Researcher: The target is the flagellar protein FlbD from Cystobacterineae: MIVLTRLDGRPLVVNADRILTAEATPDTVLLLDGGLHLMVREPPDEVVERVIAFRRRIAAGPARPGALVALPRPAPEE

The starting antibody Fv, numbered sequentially along each chain, is: VH: EVQLVQSGAEVKKPGASVKVSCKASGFGLTFSSAHWVRQRPGQGLEWIGWIPLRIGLTMFDPKFQGKARITVDASISTAYLELSRLRSDDTAVYYCSRNLLAYWGQGTLVTVSS VL: AVVMTQTPLSLPVTLGQPASISCKSSQSLVDSEGVTILNWFQQRPGQSPKRLIYLISKRDSGVPDRFSGSGSGTDFTLKISRVEAEDLGVYYCWQLFNMLSTFGQGTKLEIK

Folding the sequences together gives this model.
């Protein structure tokens, strides 16, 4: 899950795995699975970076076979 | 800044296939879609289909289902349209477009004649 | 499939006068998130189409303010408050709904 900002400034939590496209038109329009669109304030480059950062945290956490799975803790936001 | 540059004009015989390319430059995004649109001589715009860049999910107007194929090579920022079993009424200018049709290529003339 | 119907298909105008183009969809274009993707395009002879309006009513950069878009649900309108010679050409509406898209038939704006 990643946090983005609606056009009215309210927070929006989005499943990063469901985002198919993020396009500036010039407003940022997200296309999700099932043909739904969301409009967000973040430019598409920032949406992409948040998706990548989320996926890196998941990939760093999951264990290889034979390793203990650590439950992710929220990283301090700095 | 953002540019969509398409491959050059093609002349084909009925029954052949054609593959048109569309290279994007000046984009800072990896989640852009690619749309294809055609315009037959003296006629309006016809939407063919599109592909989201993120995955191989493609959607087509029913008229082009099974005739058109859209692919992307993200490593070179290039989308492709392939048309099979060409007929003379496939003679048209083919456009690529991105960002909810904000950006358009210059068009590629495909002429199908015997 | 969504059908987009433009009227009129040909619009003769006098320069300096207003013009209005209608686009009607065969079904509502409002998705379950309340979003409507409805854009307007201008095509001059021999050129690629150019987007004028996106998301019903938003003008693209560099589009003169004499162009305005409005509408909701199934009924959409493009207006030109004062037609200039550079506005002559063909105008299209376009929609994206449930992953599929269609154009209207086009409206040719030409001098009387």
């Amino acid at each position: 899950m990643i946090v983005l900002t609606r056009l009215d400034g309210r927070p929006l939590v989005v499943n990063a795995d469901r985002i198919l496209t993020a396009e500036a038109t010039p407003d940022t329009v997200l296309l999700l699975d099932g043909g739904l669109h969301l409009m967000v304030r973040e430019p598409p480059d920032e949406v992409v970076e948040r998706v990548i950062a989320f996926r890196r945290r998941i990939a760093a956490g999951p264990a290889r076979p034979g390793a203990l799975v650590a439950l992710p803790r929220p990283a301090p936001e700095e | 800044e953002v540019q969509l540059v398409q491959s050059g004009a093609e002349v084909k015989k009925p029954g052949a296939s054609v593959k048109v390319s569309c290279k994007a430059s000046g984009f800072g995004l990896t989640f852009s879609s690619a749309h294809w649109v055609r315009q037959r001589p003296g006629q309006g715009l016809e939407w063919i289909g599109w592909i989201p860049l993120r995955i191989g999910l493609t959607m087509f107007d029913p008229k082009f289902q099974g005739k058109a194929r859209i692919t992307v090579d993200a490593s070179i920022s290039t989308a492709y349209l392939e048309l099979s079993r060409l007929r003379s009424d496939d003679t048209a200018v083919y456009y690529c477009s991105r960002n909810l049709l904000a950006y358009w290529g210059q068009g590629t003339l495909v002429t199908v004649s015997s | 499939a969504v059908v987009m119907t433009q009227t009129p298909l040909s619009l003769p105008v006098t320069l300096g006068q207003p013009a209005s183009i209608s686009c009607k969809s065969s079904q509502s274009l409002v998705d379950s998130e309340g979003v409507t993707i409805l854009n307007w395009f201008q095509q001059r002879p021999g050129q690629s189409p150019k987007r004028l309006i996106y998301l019903i009513s938003k003008r693209d950069s560099g589009v003169p303010d004499r162009f305005s878009g409005s509408g909701s649900g199934t009924d959409f309108t493009l207006k030109i408050s004062r037609v200039e010679a550079e506005d002559l050409g063909v105008y299209y509406c376009w929609q994206l709904f449930n992953m599929l898209s269609t154009f209207g038939q086009g409206t040719k704006l030409e001098i009387k």

Modeller: All structures and outcomes here are computed, and none has been confirmed by experiment.

Researcher: VL Ile37 rests against target His37. Is the I37V variant predicted to out-bind the starting design?

Modeller: No, it falls far short, so the start remains the running best. Valine is only one carbon smaller, and with no reliable placement for this variant, the contacts don't explain so large a drop.

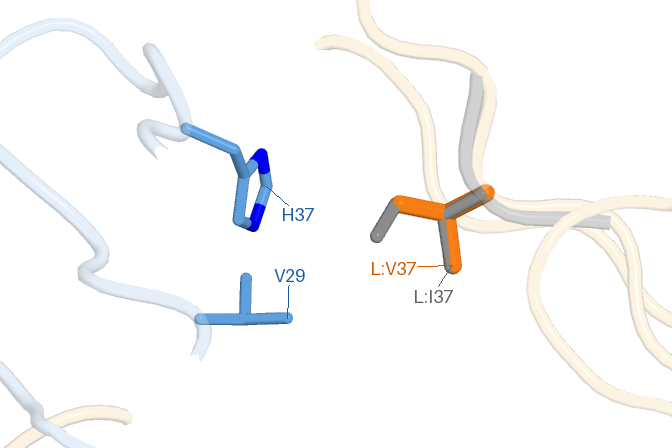
VL I37V beside target Val29 and His37, with the old side chain gray, the new one orange and target residues blue. The close-ups each come from a single predicted structure, whose polar contacts are dashed; the text counts only contacts that most of the models share.

Researcher: VH Arg54 hydrogen-bonds to the target backbone at Asp17 and Ile19, touches Leu20 and sits near the like-charged Arg55. VL Ser32 grazes target Leu36. How does VH R54F with VL S32I look for binding?

Modeller: Poor; predicted binding deteriorates. The new arrangement is uncertain. Phenylalanine removes the charge repulsion but cannot donate arginine's hydrogen bonds, which may matter more, though either replacement could be responsible.

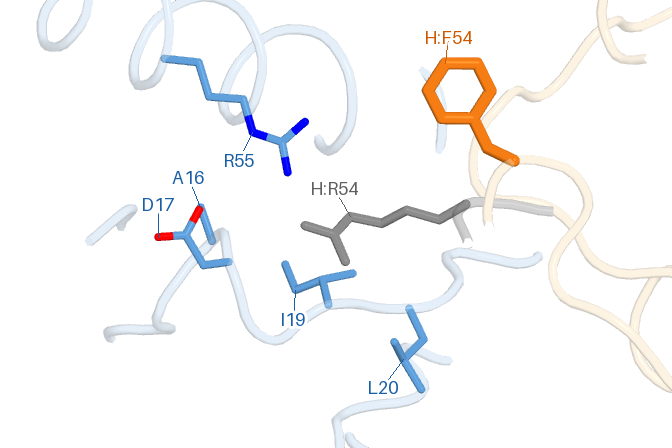
VH R54F on the earlier pose, with target Asp17, Ile19, Leu20 and Arg55.

Researcher: VH Ser33 hydrogen-bonds to target Glu23 through both backbone and side chain, and VH Trp50 lies against target Leu31. Tell me if VH S33H with W50Y compromises binding.

Modeller: Yes, predicted binding is severely compromised, and no dependable pose emerges. Histidine may be too bulky for serine's place, while tyrosine may cover the leucine less well.

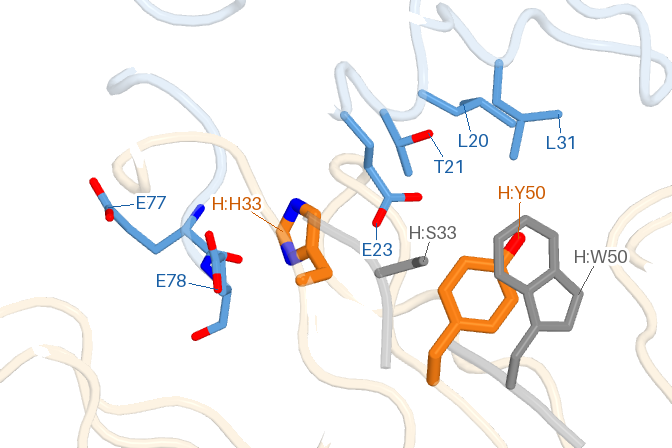
VH S33H and W50Y, with target residues including Glu23 and Leu31.

Researcher: VH Leu29 skims target Pro44 and Asp45, while VH Asn99 hydrogen-bonds to target Glu23 and the Ala24 backbone. Does VH L29Y with N99K strengthen the binder's hold?

Modeller: No, modelled binding gets much weaker, and the complex is poorly defined. Lysine may be too long to reproduce asparagine's bond to Ala24, but the tyrosine could also contribute.

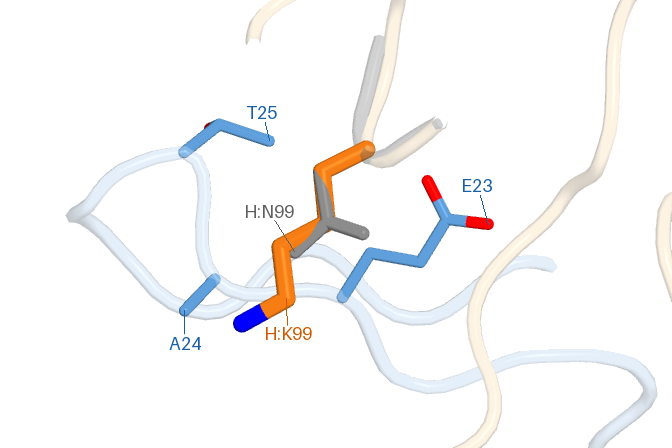
VH N99K on the earlier pose, with target Glu23, Ala24 and Thr25.

Researcher: VH Pro52 only brushes target Leu20, Thr21 and Leu31, and VL Met99 sits on target Gly35. Can a variant with VH P52I and VL M99F out-bind the running best?

Modeller: Yes, by a wide predicted margin, and both replacements carry forward. VH Ile52 presses against target Leu20 and Leu31, while VL Phe99 reaches both leucines plus Gly34 and Gly35. Together they probably bury this nonpolar patch more fully, with the glycines leaving room for a flat ring.

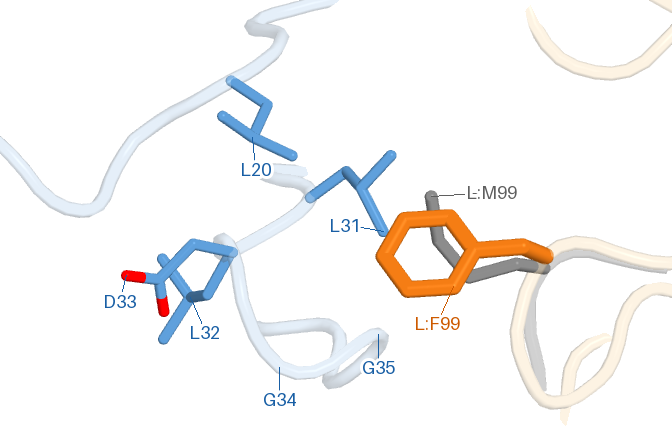
VL M99F among target Leu20, Leu31, Gly34 and Gly35.

Researcher: VL Ile37 contacts target His37, and VL Ser101 has no lasting target contact. How does VL I37V with S101A look?

Modeller: Very poor; computed binding deteriorates sharply. There is no trustworthy pose to show why, or to divide the effect between the replacements.

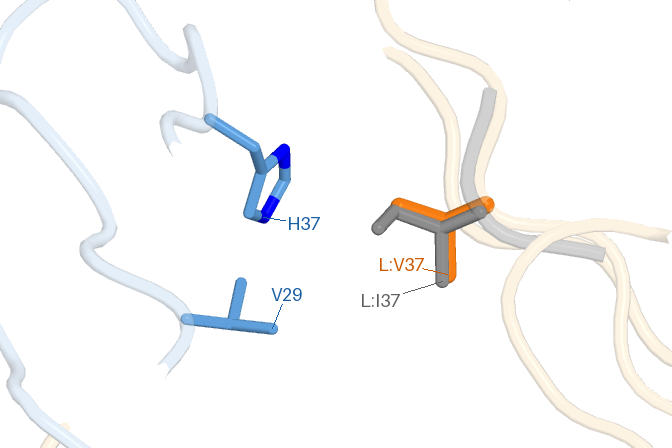
VL I37V on the earlier pose, near target Val29 and His37.

Researcher: Tell me if VL I37Y alone, at that same contact with target His37, compromises binding.

Modeller: Yes, heavily, in the prediction. Tyrosine still meets His37, but the binder shifts. VL Asp31 loses its hydrogen bond to the His37 backbone, VL Val35 leaves that histidine, and VL Tyr54 leaves target Thr25. The ring seems too large to fit without displacing its neighbours.

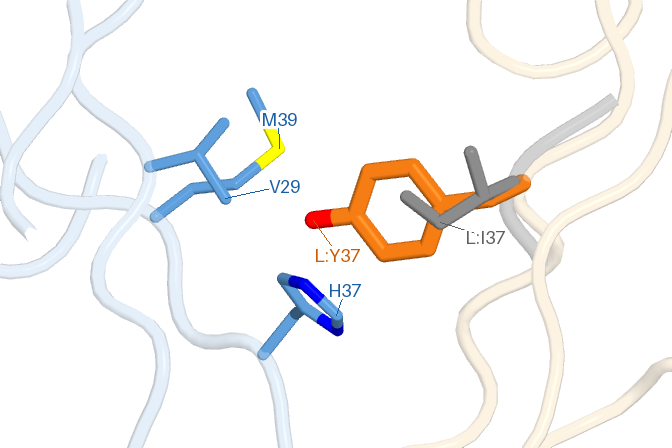
VL I37Y in the new pose, with target Val29, His37 and Met39.

Researcher: VL Ser32 lightly touches target Leu36, and VL Ile37 still leans on target His37. Does VL S32G with I37V strengthen the hold?

Modeller: Yes, it strengthens predicted binding, and this becomes the running best. VL Val37 keeps the histidine contact and Gly32 still grazes the leucine, so the contacts don't explain the gain. Since I37V fares badly in both earlier settings, glycine may let the CDR-L1 loop adjust around the smaller side chain.

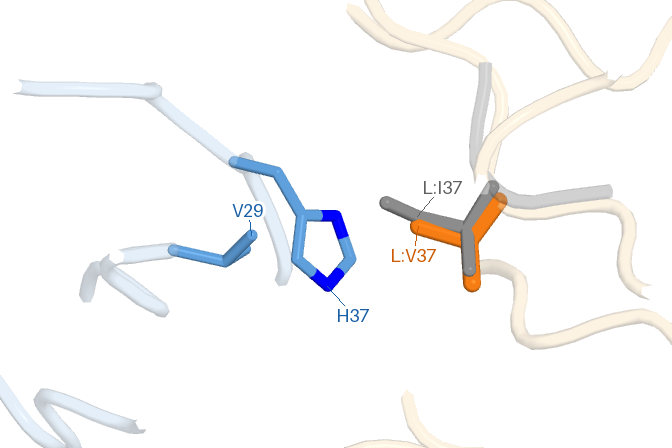
VL I37V next to target Val29 and His37.

Researcher: VH Ser32 skims target Thr21 and Glu23. VH Asn99 now lies against Glu23 and bonds to the target's Ala24 backbone. Can the VH S32R and N99L variant out-bind the running best?

Modeller: No, it is predicted to fall far short, with no settled placement. Leucine is close to asparagine in size, but its side chain cannot hydrogen-bond. That suggests the amide matters, although the bulky arginine may also interfere.

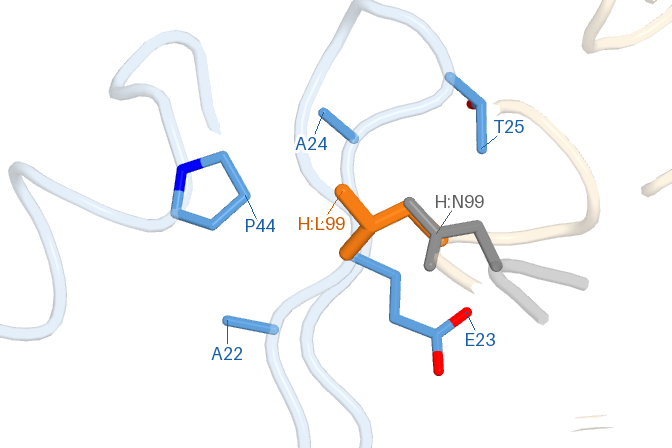
VH N99L with target Glu23, Ala24 and Thr25.

Researcher: How does VH S33N look, where serine hydrogen-bonds twice to target Glu23?

Modeller: Poor; expected binding deteriorates greatly. The new contacts are uncertain, but this replacement isolates the position. As with histidine, being polar is apparently not enough: the glutamate probably needs a small hydroxyl group at close range.

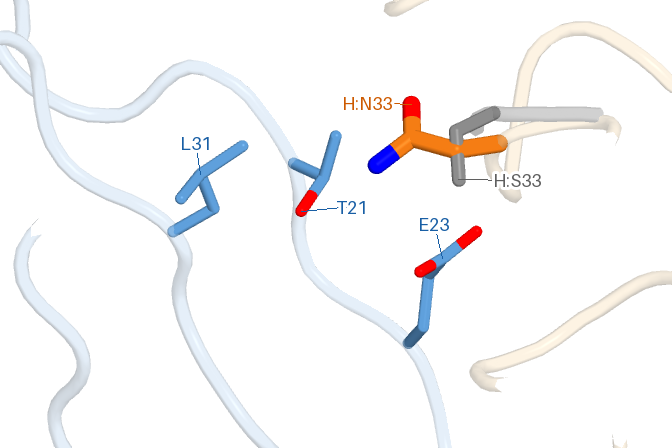
VH S33N on the earlier pose, with target Thr21, Glu23 and Leu31.

Researcher: VL Gly32 makes only a glancing contact with target Leu36. Tell me if G32V compromises binding.

Modeller: No, predicted binding is about the same, and the running best keeps glycine. Valine makes no persistent target contact, which may be why it is tolerated. This also weakens the idea that the loop needs glycine's flexibility.

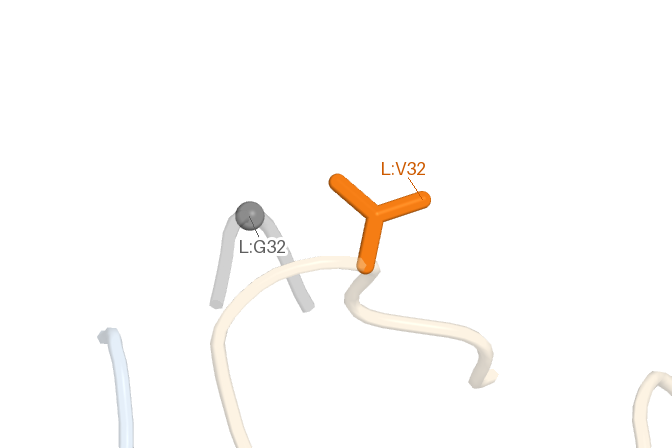
VL G32V, with no target residue close enough to draw.

Researcher: Does VL G32W with F99I strengthen the hold? It replaces that same glycine and the ring covering target Leu20, Leu31, Gly34 and Gly35.

Modeller: No, modelled binding gets weaker. Tryptophan only brushes target Leu36, and isoleucine scarcely reaches Gly35. VH Ile55 loses target Leu20 and VH Arg54 loses a bond to the target's Ala16 backbone, though VH Asn99 and VL Arg51 gain bonds to target Thr25. Uncovering the leucine patch is the likelier cause, but it isn't isolated.

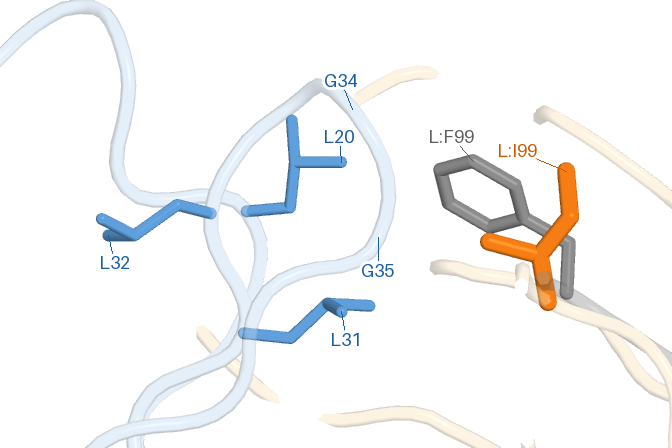
VL F99I with target Leu20, Leu31, Gly34 and Gly35.

Researcher: VH Leu100 nestles against target Thr25 and Val29, and VL Glu33 lies along target Leu36 and Leu38. Can VH L100D with VL E33W out-bind the running best?

Modeller: No, it falls far short in the prediction and cannot be placed reliably. Aspartate would put a charge against a largely nonpolar spot near target Glu23, which is probably costly. Tryptophan may add crowding.

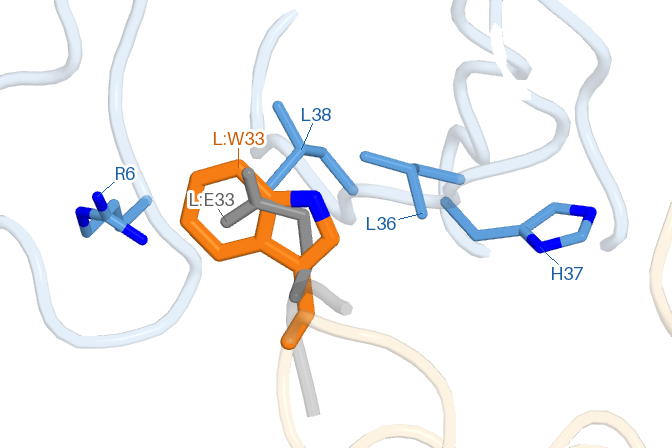
VL E33W on the earlier pose, with target Arg6, Leu36, His37 and Leu38.

Researcher: VH Arg54 now bonds to the target backbone at Ala16 and Ile19. VL Tyr54 covers target Thr25 and Pro26 and hydrogen-bonds to Asp27. How does VH R54Y with VL Y54T look?

Modeller: Poor; predicted binding drops steeply. The binder moves, leaving VH Tyr54 just grazing target Pro72 and VL Thr54 touching only Thr25. VH Ile55, VH Asn99 and VL Arg51 also lose contacts. Both old side chains plausibly help fix the orientation through their hydrogen bonds.

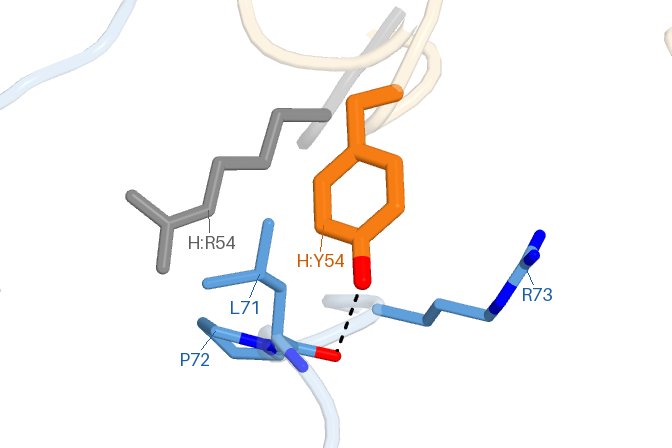
VH R54Y in the new pose, with target Leu71, Pro72 and Arg73.

Researcher: VH Phe31 sits among target Ile19, Thr21, Val48 and Val51, pairing backbones with Ala22. VL Asp31 touches target Leu36 and hydrogen-bonds twice to His37. Tell me if VH F31D with VL D31W compromises binding.

Modeller: Yes, the computed loss is large. VH Asp31 keeps only the backbone bond and target Val48. VL Trp31 rests on target Gly35 and Leu36 without the histidine bonds. VH Ile52 gains target Thr21, but VH Arg54 and Ile55 each lose a contact. Charge in a hydrophobic hollow and the missing hydrogen bonds could both hurt.

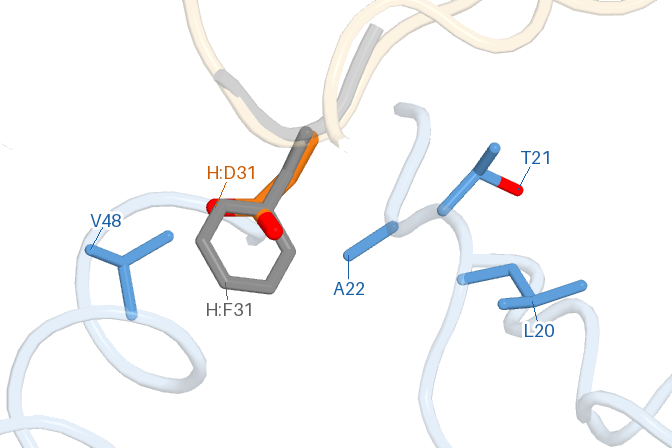
VH F31D with target Leu20, Thr21, Ala22 and Val48.

Researcher: VH Leu57, in CDR-H2, has no consistent contact with the target. Does L57K strengthen the hold?

Modeller: Yes, predicted binding strengthens, and lysine joins the running best. It has no consistent contact either, so the contacts leave the gain unexplained.

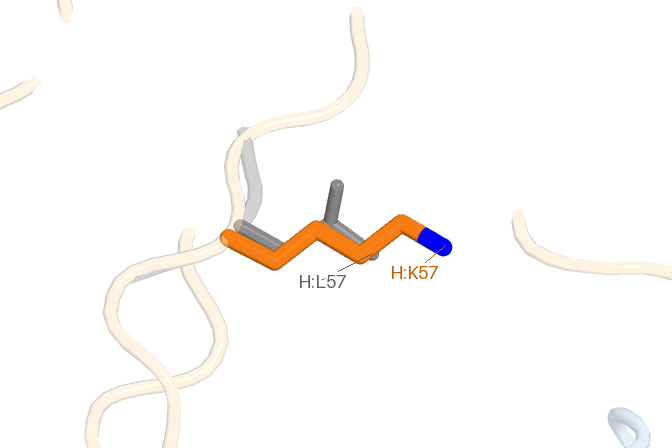
VH L57K, with no target residue near enough to show.

Researcher: VH Ala34 and Leu53 also lack stable target contacts. Can the VH A34V and L53I variant out-bind the running best?

Modeller: No, the prediction is roughly a tie, so neither is kept. Neither new side chain engages the target, though VH Ile52 picks up target Leu31. These conservative replacements probably disturb little.

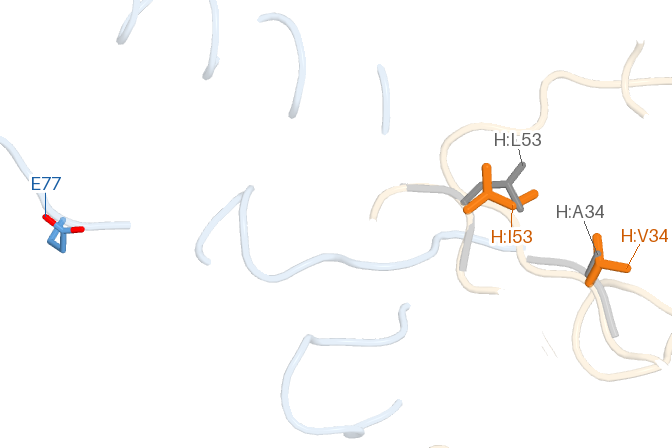
VH L53I and A34V, with target Glu77.

Researcher: VH Phe31 fills the hollow of target Ile19, Thr21, Ala22, Val48 and Val51, and VH Ile55 touches target Leu20. How does VH F31N with I55G look?

Modeller: Very poor; modelled binding deteriorates greatly. Asparagine retains only the backbone bond to Ala22, glycine loses Leu20, and VH Arg54 loses its bond to target Ala16. Both replacements remove nonpolar surface, suggesting that backbone pairing cannot make up for lost packing.

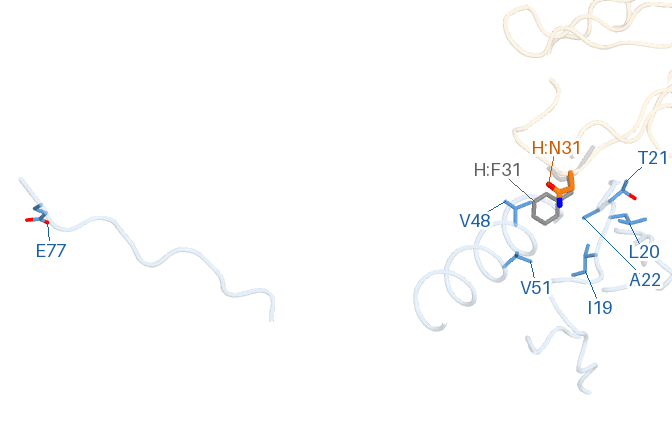
VH F31N with target Ile19, Thr21, Ala22, Val48 and Val51.

Researcher: Which design is best overall?

Modeller: The one carrying VH P52I and L57K with VL S32G, I37V and M99F. Its interface is confidently modelled, and it is predicted to bind far better than the start: VH: EVQLVQSGAEVKKPGASVKVSCKASGFGLTFSSAHWVRQRPGQGLEWIGWIILRIGKTMFDPKFQGKARITVDASISTAYLELSRLRSDDTAVYYCSRNLLAYWGQGTLVTVSS VL: AVVMTQTPLSLPVTLGQPASISCKSSQSLVDGEGVTVLNWFQQRPGQSPKRLIYLISKRDSGVPDRFSGSGSGTDFTLKISRVEAEDLGVYYCWQLFNFLSTFGQGTKLEIK

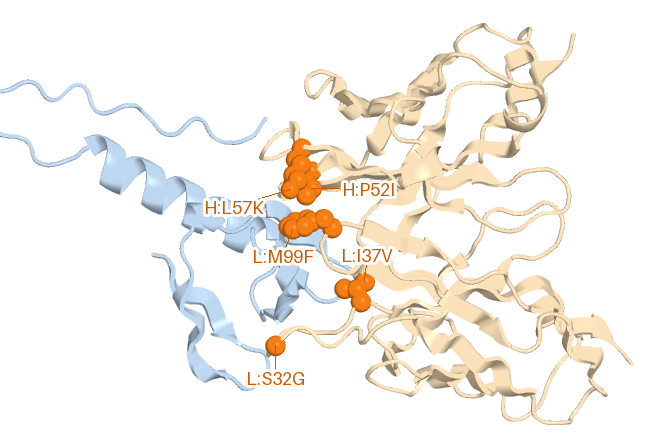
The final complex, with the target pale blue, the binder pale orange and side chains that differ from the start as orange spheres.

Researcher: What does this target want from a binder?

Modeller: The predictions favor hydrophobic cover over target Leu20 and Leu31, supplied by VL Phe99 with VH Trp50, Ile52 and Ile55. They also favor a large nonpolar ring at VH 31 against target Val48 and Val51, and leucine at VH 100 against target Thr25 and Val29.

The favored polar contacts come from a small serine at VH 33 for target Glu23, VH Asn99 and Arg54 for the target backbone, and VL Tyr54 for target Asp27. Against target His37, VL 37 suits a compact branched side chain, with valine's success depending on the surrounding sequence. VL 32 accepts glycine or valine, and lysine is preferred to leucine at VH 57.

The predictions argue against enlarging VH Ser33 or putting tyrosine at VL 37. Less certainly, because those replacements come in pairs, they also argue against making the hydrophobic anchors small or polar, or giving up the side chains that hydrogen-bond to the target backbone.